# Fitting a nanobody to the helices of a SUI1 domain protein

The site on this SUI1 domain-containing protein from Pyramidobacter mixes two kinds of chemistry. Its helices carry oily leucines among charged side chains, so a nanobody must cover the former while leaving the latter with water or a polar partner. Every structure and change in binding here is computed, not measured.

Target: MGLSREPARLSAKEPSRADAEPARDHALETAPLRLFLERKGRSGKNVTRLAGLPSGERSSRLVKELKQNLGCGAAIEEEDVFFQGDQRARLSKLLKDLGARNVKIV

Starting nanobody: EVQLVESGGGLVQAGESLRLSCAASGSNSRMQFMGWYRQPPGKQREGVAAILSLSFQTYAESVKGRFAISKANAKNTVYLQMNSLRPEDTAVYYCKVDRSDKEYWGQGTQVTVSS

Modelled complex:
């Protein structure tokens, strides 16, 4: 079944930021996105790993725009994206605002 | 602080077009996220379109191919071009702008589409 569903997502009578449905992106909406904090090297530098992005050019464009938006280095390895620093909170907010509904900070 | 002014709503016939504008004042820095939401009569507010950059936008499935979100950074303005309007597009339309970890909402503009 396609993911072009149009569900009613707000349960409160008065909408709030937490209850507002973001603009939908079908592939991004269903993706099981996971954000991991990892430490690299002897100095323990933080790296944020984003797993679960759909494959394809649209995800590559998203990664490029996320990198620019966050102002940090990022690299794609095998379908995971690695961002410099602890970007978990910022990434979670941006992804949800773009329509992701299955984002978890692990 | 950001203030948002929405305009461009109104009453139109099915099949016609409208262009909504949302001008942000009090900000000359990069806006991180801009989006349009709508609240149909008797229903909850839902996302319509969002723009992270000129290279990345998202759309609700019900509006893909008919609506286009864009922005003019020099004017701090986001637009929603709404083509082939249907009665079910009738709603109050709101813009949202994120800046510096804060989000700002417009007051809303009514769009009414009659058959």

Numbering is sequential along each chain, not by an antibody scheme. Each trial makes substitutions in the incumbent, the best nanobody so far, within its binding loops, CDR1 to CDR3.

## Trial 1: Phe33 to Leu

This substitution is predicted to be tolerated, without displacing the incumbent. In CDR1, Phe33 rests against target Asp97. Leucine also reaches target Leu94 and Leu98 in a shifted pose, but to no clear benefit.

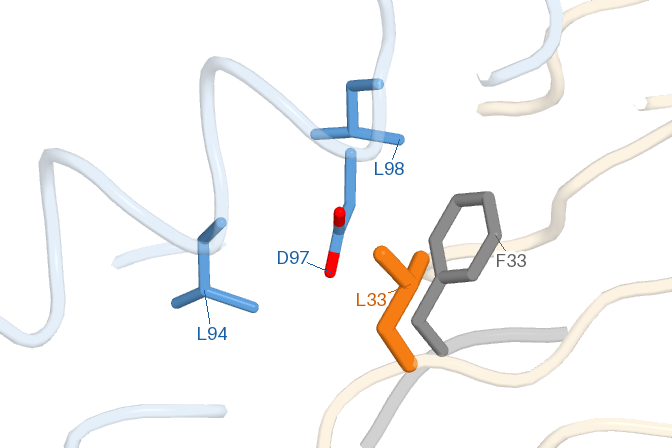
Phe33 to Leu, with the old side chain gray, the new one orange, and target Leu94, Asp97 and Leu98 blue. The close-ups each come from a single predicted structure, whose polar contacts are dashed; only those that persist from model to model count as bonds in the text.

## Trial 2: Phe33 to Tyr, Ala50 to Val, Leu52 to Ile, Ser55 to Gly

The variant is predicted to bind worse. Binder Phe33 and Ala50 lie by target Asp97, Leu52 touches target Glu65, Asn69 and Leu98, and Ser55 has a backbone hydrogen bond with target Arg61. No reliable pose emerges to show which substitution matters.

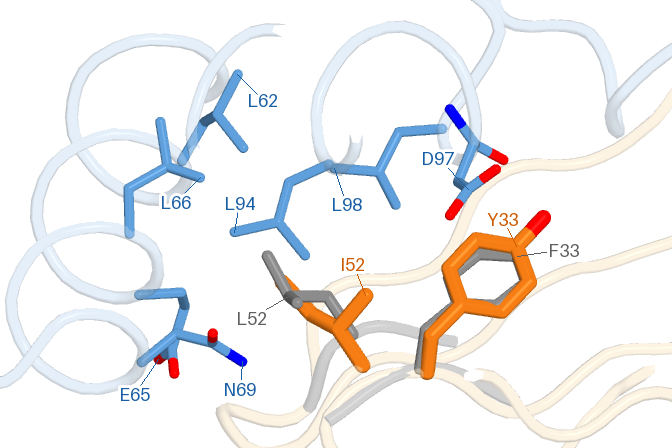
Leu52 to Ile and Phe33 to Tyr, overlaid on the incumbent's pose near target Glu65 and Asp97.

## Trial 3: Ser53 to Asp, Tyr59 to Thr, Lys96 to Arg, Glu103 to Tyr

Together these are expected to hurt. The pose is uncertain, but charge may contribute: Tyr103 cannot keep CDR3's glutamate salt bridge to target Lys93, and Asp53 puts an acid where serine hydrogen-bonds to target Glu65.

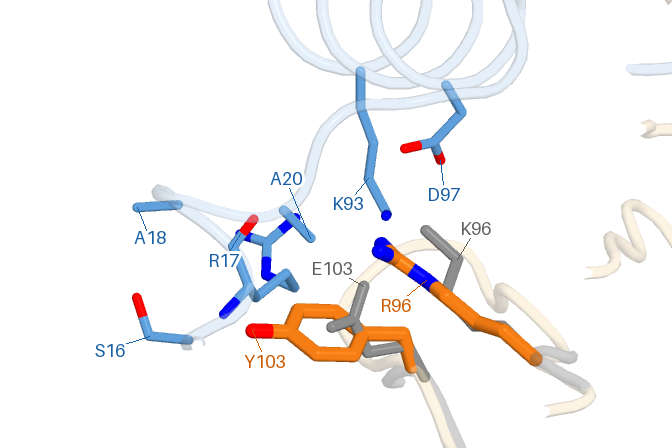
Glu103 to Tyr and Lys96 to Arg, overlaid on the incumbent's pose near target Lys93 and Asp97.

## Trial 4: Phe56 to Met

Methionine is predicted to weaken binding. In CDR2, Phe56 nestles against target Arg58, Arg61, Leu62 and Leu98. A flexible chain may fill that space less well than a flat ring, though the variant cannot be placed reliably.

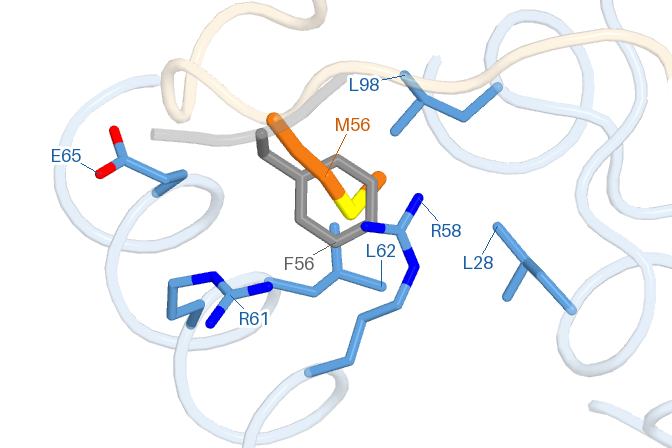
Phe56 to Met, overlaid on the incumbent's pose near target Arg58, Arg61 and Leu62.

## Trial 5: Asp98 to Leu, Lys102 to Thr

This CDR3 pair is predicted to strengthen binding and is carried forward. Binder Asp98 forms a salt bridge with target Lys93 but sits near the target's negative Asp97. Leucine instead lies against target Lys93 and Leu94, plausibly trading repulsion for nonpolar contact. Position 102 makes no lasting contact either way, though its effect is not isolated.

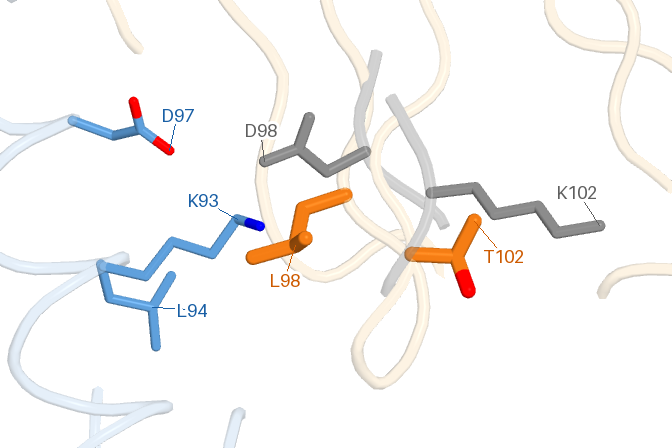
Asp98 to Leu and Lys102 to Thr, with target Lys93, Leu94 and Asp97.

## Trial 6: Ser29 to Val, Asp101 to Thr

The predicted effect is neutral, so the incumbent stays. Binder position 101 gives up a salt bridge to target Arg90 while adding contact with target Ala89 and Lys93, perhaps an even exchange. Position 29 stays off the interface.

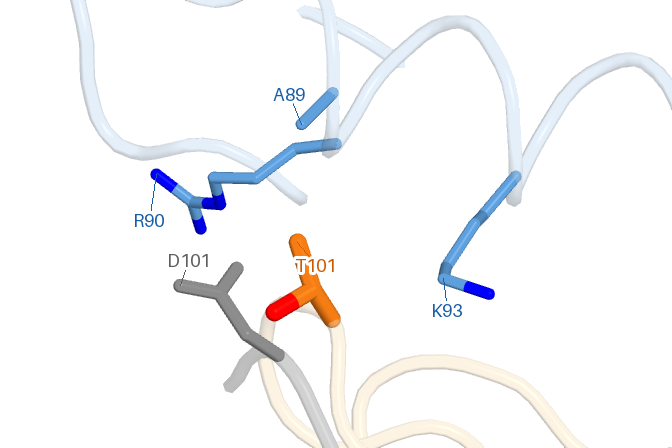
Asp101 to Thr, with the incumbent overlaid on the new pose near target Ala89, Arg90 and Lys93.

## Trial 7: Phe33 to Tyr, Leu52 to Glu, Ser53 to Phe, Tyr59 to Arg

This set is predicted to be very damaging, and yields no dependable pose. One possible cause is Glu52, which puts a negative charge where the binder's leucine meets target Glu65 and Leu98. Phe53 also lacks the hydroxyl that bonds to that glutamate.

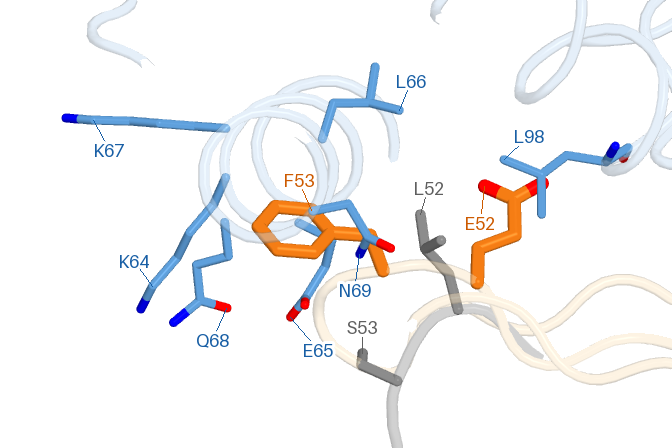
Leu52 to Glu and Ser53 to Phe, overlaid on the incumbent's pose near target Glu65 and Asn69.

## Trial 8: Ser55 to Asn

With asparagine, the nanobody is predicted to bind far better and becomes the incumbent. Ser55 only grazes target Arg61 and Glu65. After the substitution the pose shifts, and binder Ser53, Leu54 and Asn55 each gain a backbone hydrogen bond with Glu65. CDR2 may now cradle that carboxylate well enough to outweigh the lost contact between binder Leu98 and target Lys93.

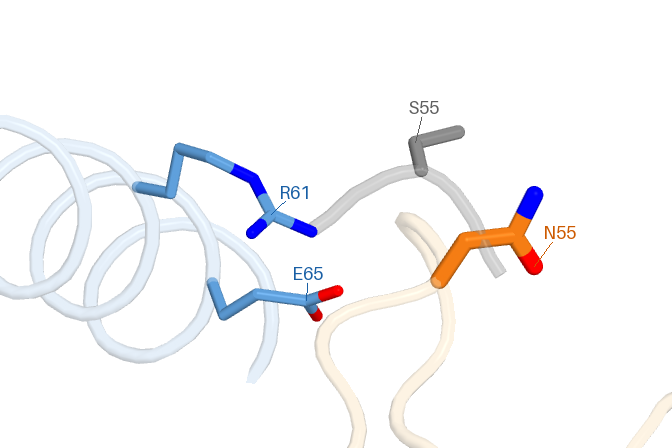
Ser55 to Asn, with target Arg61 and Glu65.

## Trial 9: Leu52 to Ile, Leu54 to Met

These substitutions are expected to hurt. Ile52 keeps leucine's contacts, but Met54 loses those with target Lys64, Glu65 and Gln68. The backbone bonds from binder positions 53 to 55 to Glu65 disappear, as does a bond from binder Gln32 to target Asn69, which may explain the decline.

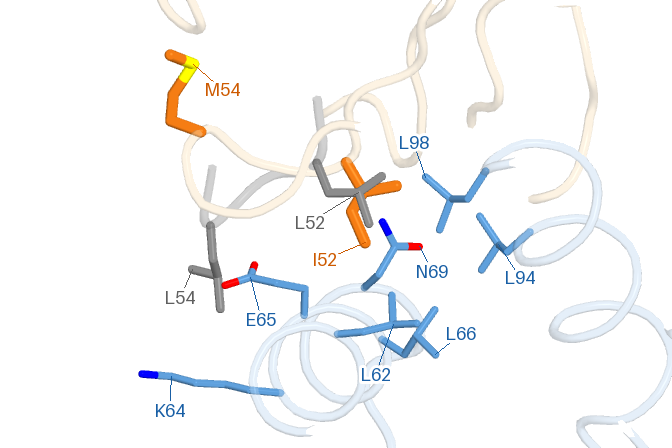
Leu52 to Ile and Leu54 to Met, with target Lys64, Glu65 and Asn69.

## Trial 10: Gln57 to Asn, Leu98 to Met

Binding is predicted to weaken sharply. Binder Gln57 has a backbone hydrogen bond with target Arg58, while binder Leu98 has no stable contact in the incumbent. With no trustworthy new pose, these contacts do not explain the loss.

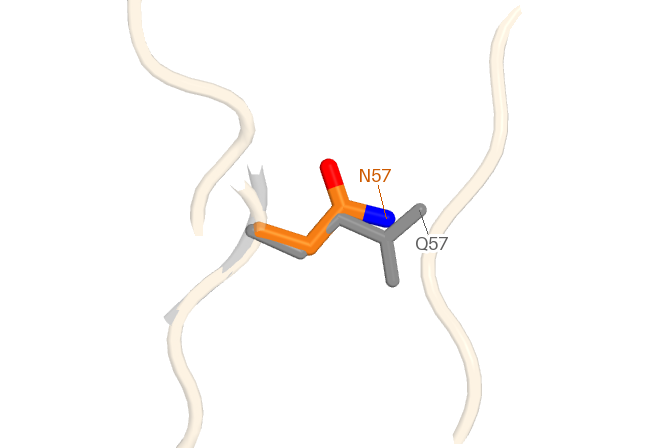
Gln57 to Asn, overlaid on the incumbent's pose, with no target residue close enough to draw.

## Trial 11: Thr58 to Ile

Isoleucine is predicted to be highly damaging. This CDR2 position keeps its contact with target Leu98 and adds target Asp25 as the pose moves. Losing a hydroxyl and pressing hydrocarbon against an acid could both be costly.

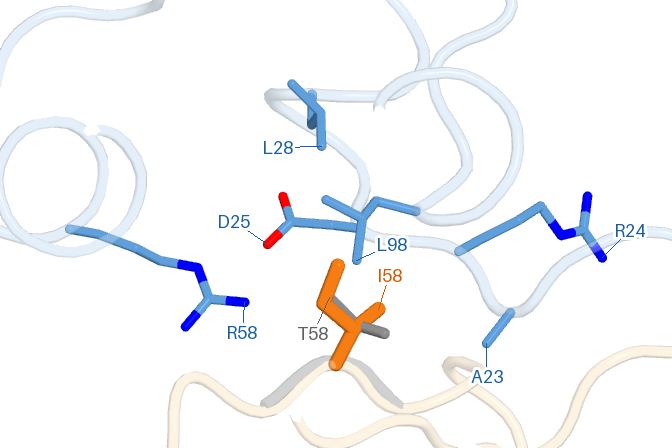
Thr58 to Ile, with the incumbent overlaid on the new pose near target Asp25 and Leu98.

## Trial 12: Phe56 to Val

The valine variant is predicted to bind far worse. Its placement is unresolved, but a short, branched side chain probably cannot span target Arg58, Arg61, Leu62 and Glu65 as the ring does.

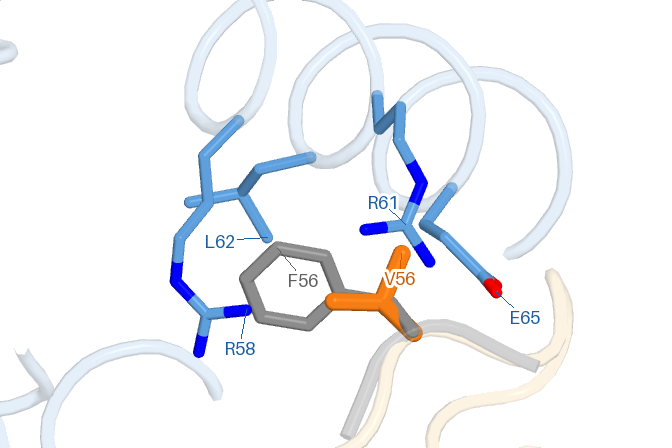
Phe56 to Val, overlaid on the incumbent's pose near target Arg58, Arg61, Leu62 and Glu65.

## Trial 13: Phe33 to Gln, Thr58 to Asn

This pair is expected to hurt badly. Both original residues touch target Leu98, and Phe33 also covers target Leu94 and Asp97. Polar amides may suit those leucines poorly, although no convincing pose supports that reading.

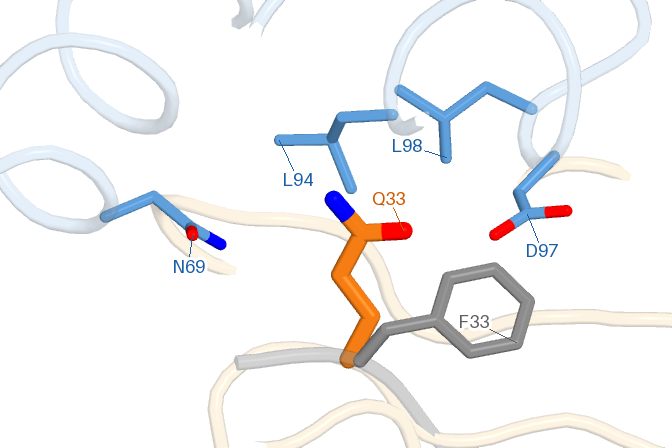
Phe33 to Gln, overlaid on the incumbent's pose near target Leu94, Asp97 and Leu98.

## Trial 14: Met31 to Ile, Gln32 to Asn, Phe33 to Leu, Gln57 to Glu

The combination is predicted to weaken binding. The shorter Asn32 loses glutamine's hydrogen bonds to target Asn69, and Leu33 here reaches only target Leu98. Ile31 stays off the interface and Glu57 keeps its backbone bond, so a looser CDR1 is a plausible cause.

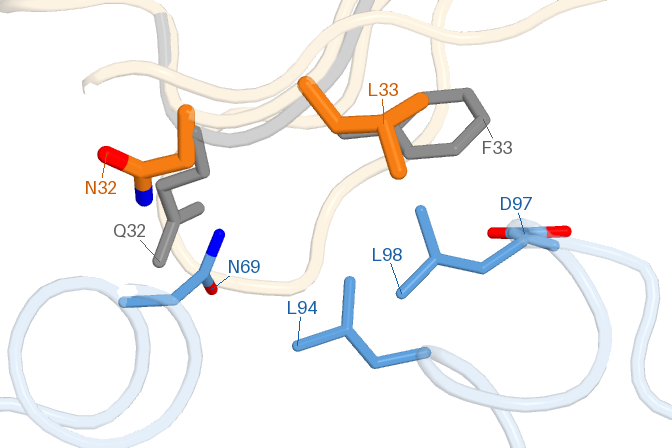
Phe33 to Leu and Gln32 to Asn, with the incumbent overlaid on the new pose near target Asn69 and Leu98.

## Trial 15: Phe33 to Leu, Leu52 to Ile, Ser53 to Gly, Arg99 to Ala

These substitutions are predicted to be advantageous, and all are kept. Leu33 retains phenylalanine's contacts, Ile52 adds target Asn69, Gly53 only brushes target Glu65, and position 99 remains free. In the shifted pose, binder Leu54 releases target Lys64 and Glu65, but binder Arg30 bonds to the backbone of target Asn69, and binder Leu98 meets target Lys93 and Leu94. The gain may come from this overall reseating.

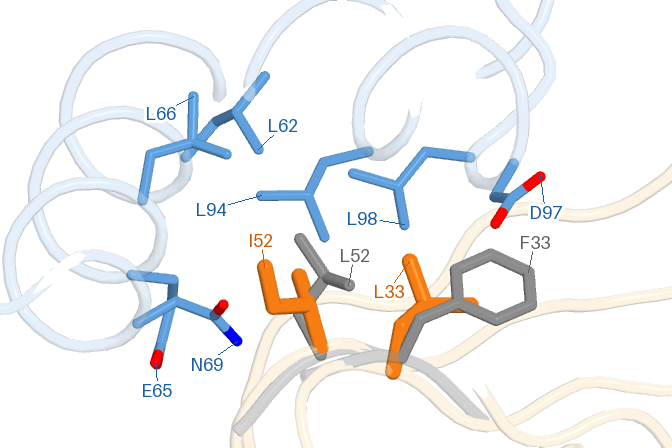
Leu52 to Ile and Phe33 to Leu, with the previous incumbent overlaid on the new pose near target Asn69, Leu94 and Leu98.

## Trial 16: Phe56 to Lys

Lysine is expected to hurt severely. No pose is well defined, but replacing the ring beside target Arg58, Arg61 and Leu62 with a positive charge probably sacrifices packing and adds repulsion.

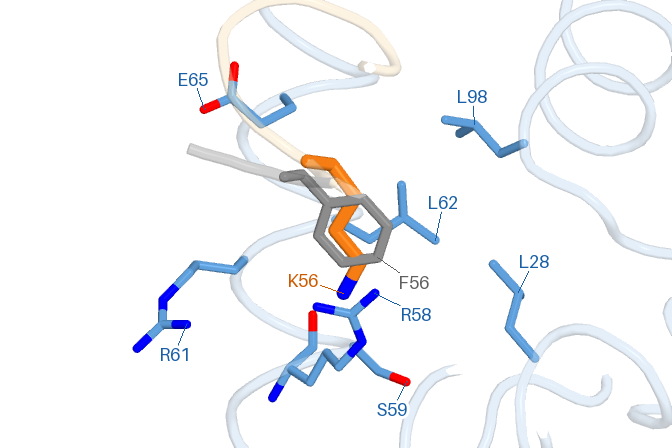
Phe56 to Lys, overlaid on the incumbent's pose near target Arg58, Arg61 and Leu62.

## Trial 17: Gln32 to Asp, Ile52 to Leu, Gln57 to Glu, Thr58 to Ser

This variant is predicted to bind much worse. All four positions keep their partners, Asp32 adds a hydrogen bond to target Asn69, and Leu52 adds contact with target Leu66. The contacts do not account for the result.

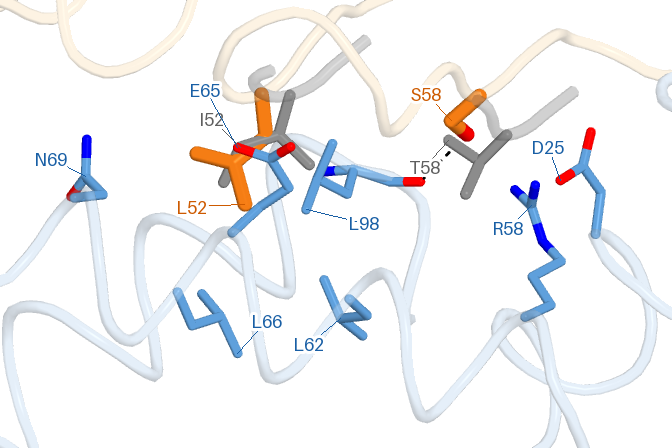
Ile52 to Leu and Thr58 to Ser, with target Glu65, Leu66, Asn69 and Leu98.

## The resulting design

The best design is the incumbent from trial 15, predicted to bind far better than the start. It carries Phe33 to Leu, Leu52 to Ile, Ser53 to Gly, Ser55 to Asn, Asp98 to Leu, Arg99 to Ala and Lys102 to Thr.

Final nanobody: EVQLVESGGGLVQAGESLRLSCAASGSNSRMQLMGWYRQPPGKQREGVAAIIGLNFQTYAESVKGRFAISKANAKNTVYLQMNSLRPEDTAVYYCKVLASDTEYWGQGTQVTVSS

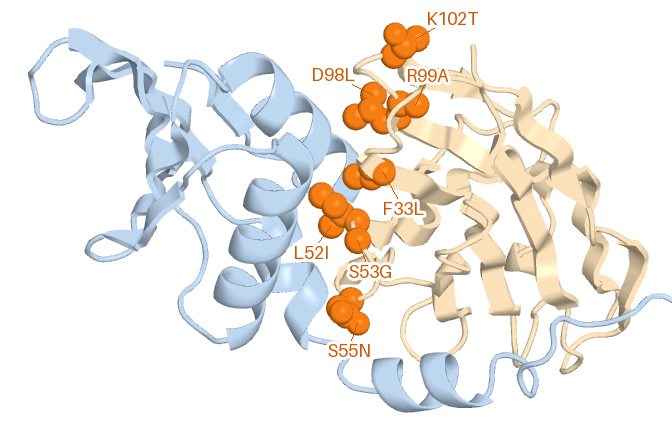
The final complex, with the target pale blue, the nanobody pale orange and its substituted side chains as orange spheres.

## What this target wants

The predictions favor phenylalanine at binder position 56, against target Arg58, Arg61 and Leu62, and nonpolar side chains at 33, 52 and 98, over the patch formed by target Leu94 and Leu98. They also favor threonine at 58, which in the final model touches target Leu98 and hydrogen-bonds to its backbone. Asn55 is the only substitution predicted to help when tried alone, perhaps by shaping CDR2.

Polar contacts complete the modelled interface. Binder Arg30 and Gln32 hold target Asn69, and Gln57 bonds to target Arg58. Binder Lys96, Asp101 and Glu103 form salt bridges with target Asp97, Arg90 and Lys93, respectively.

The predictions argue most directly against methionine, valine or lysine at binder position 56, and isoleucine at 58. Glutamine at 33, glutamate at 52 and replacements for Gln32 or Gln57 also look unfavorable, though that evidence comes only from combined substitutions.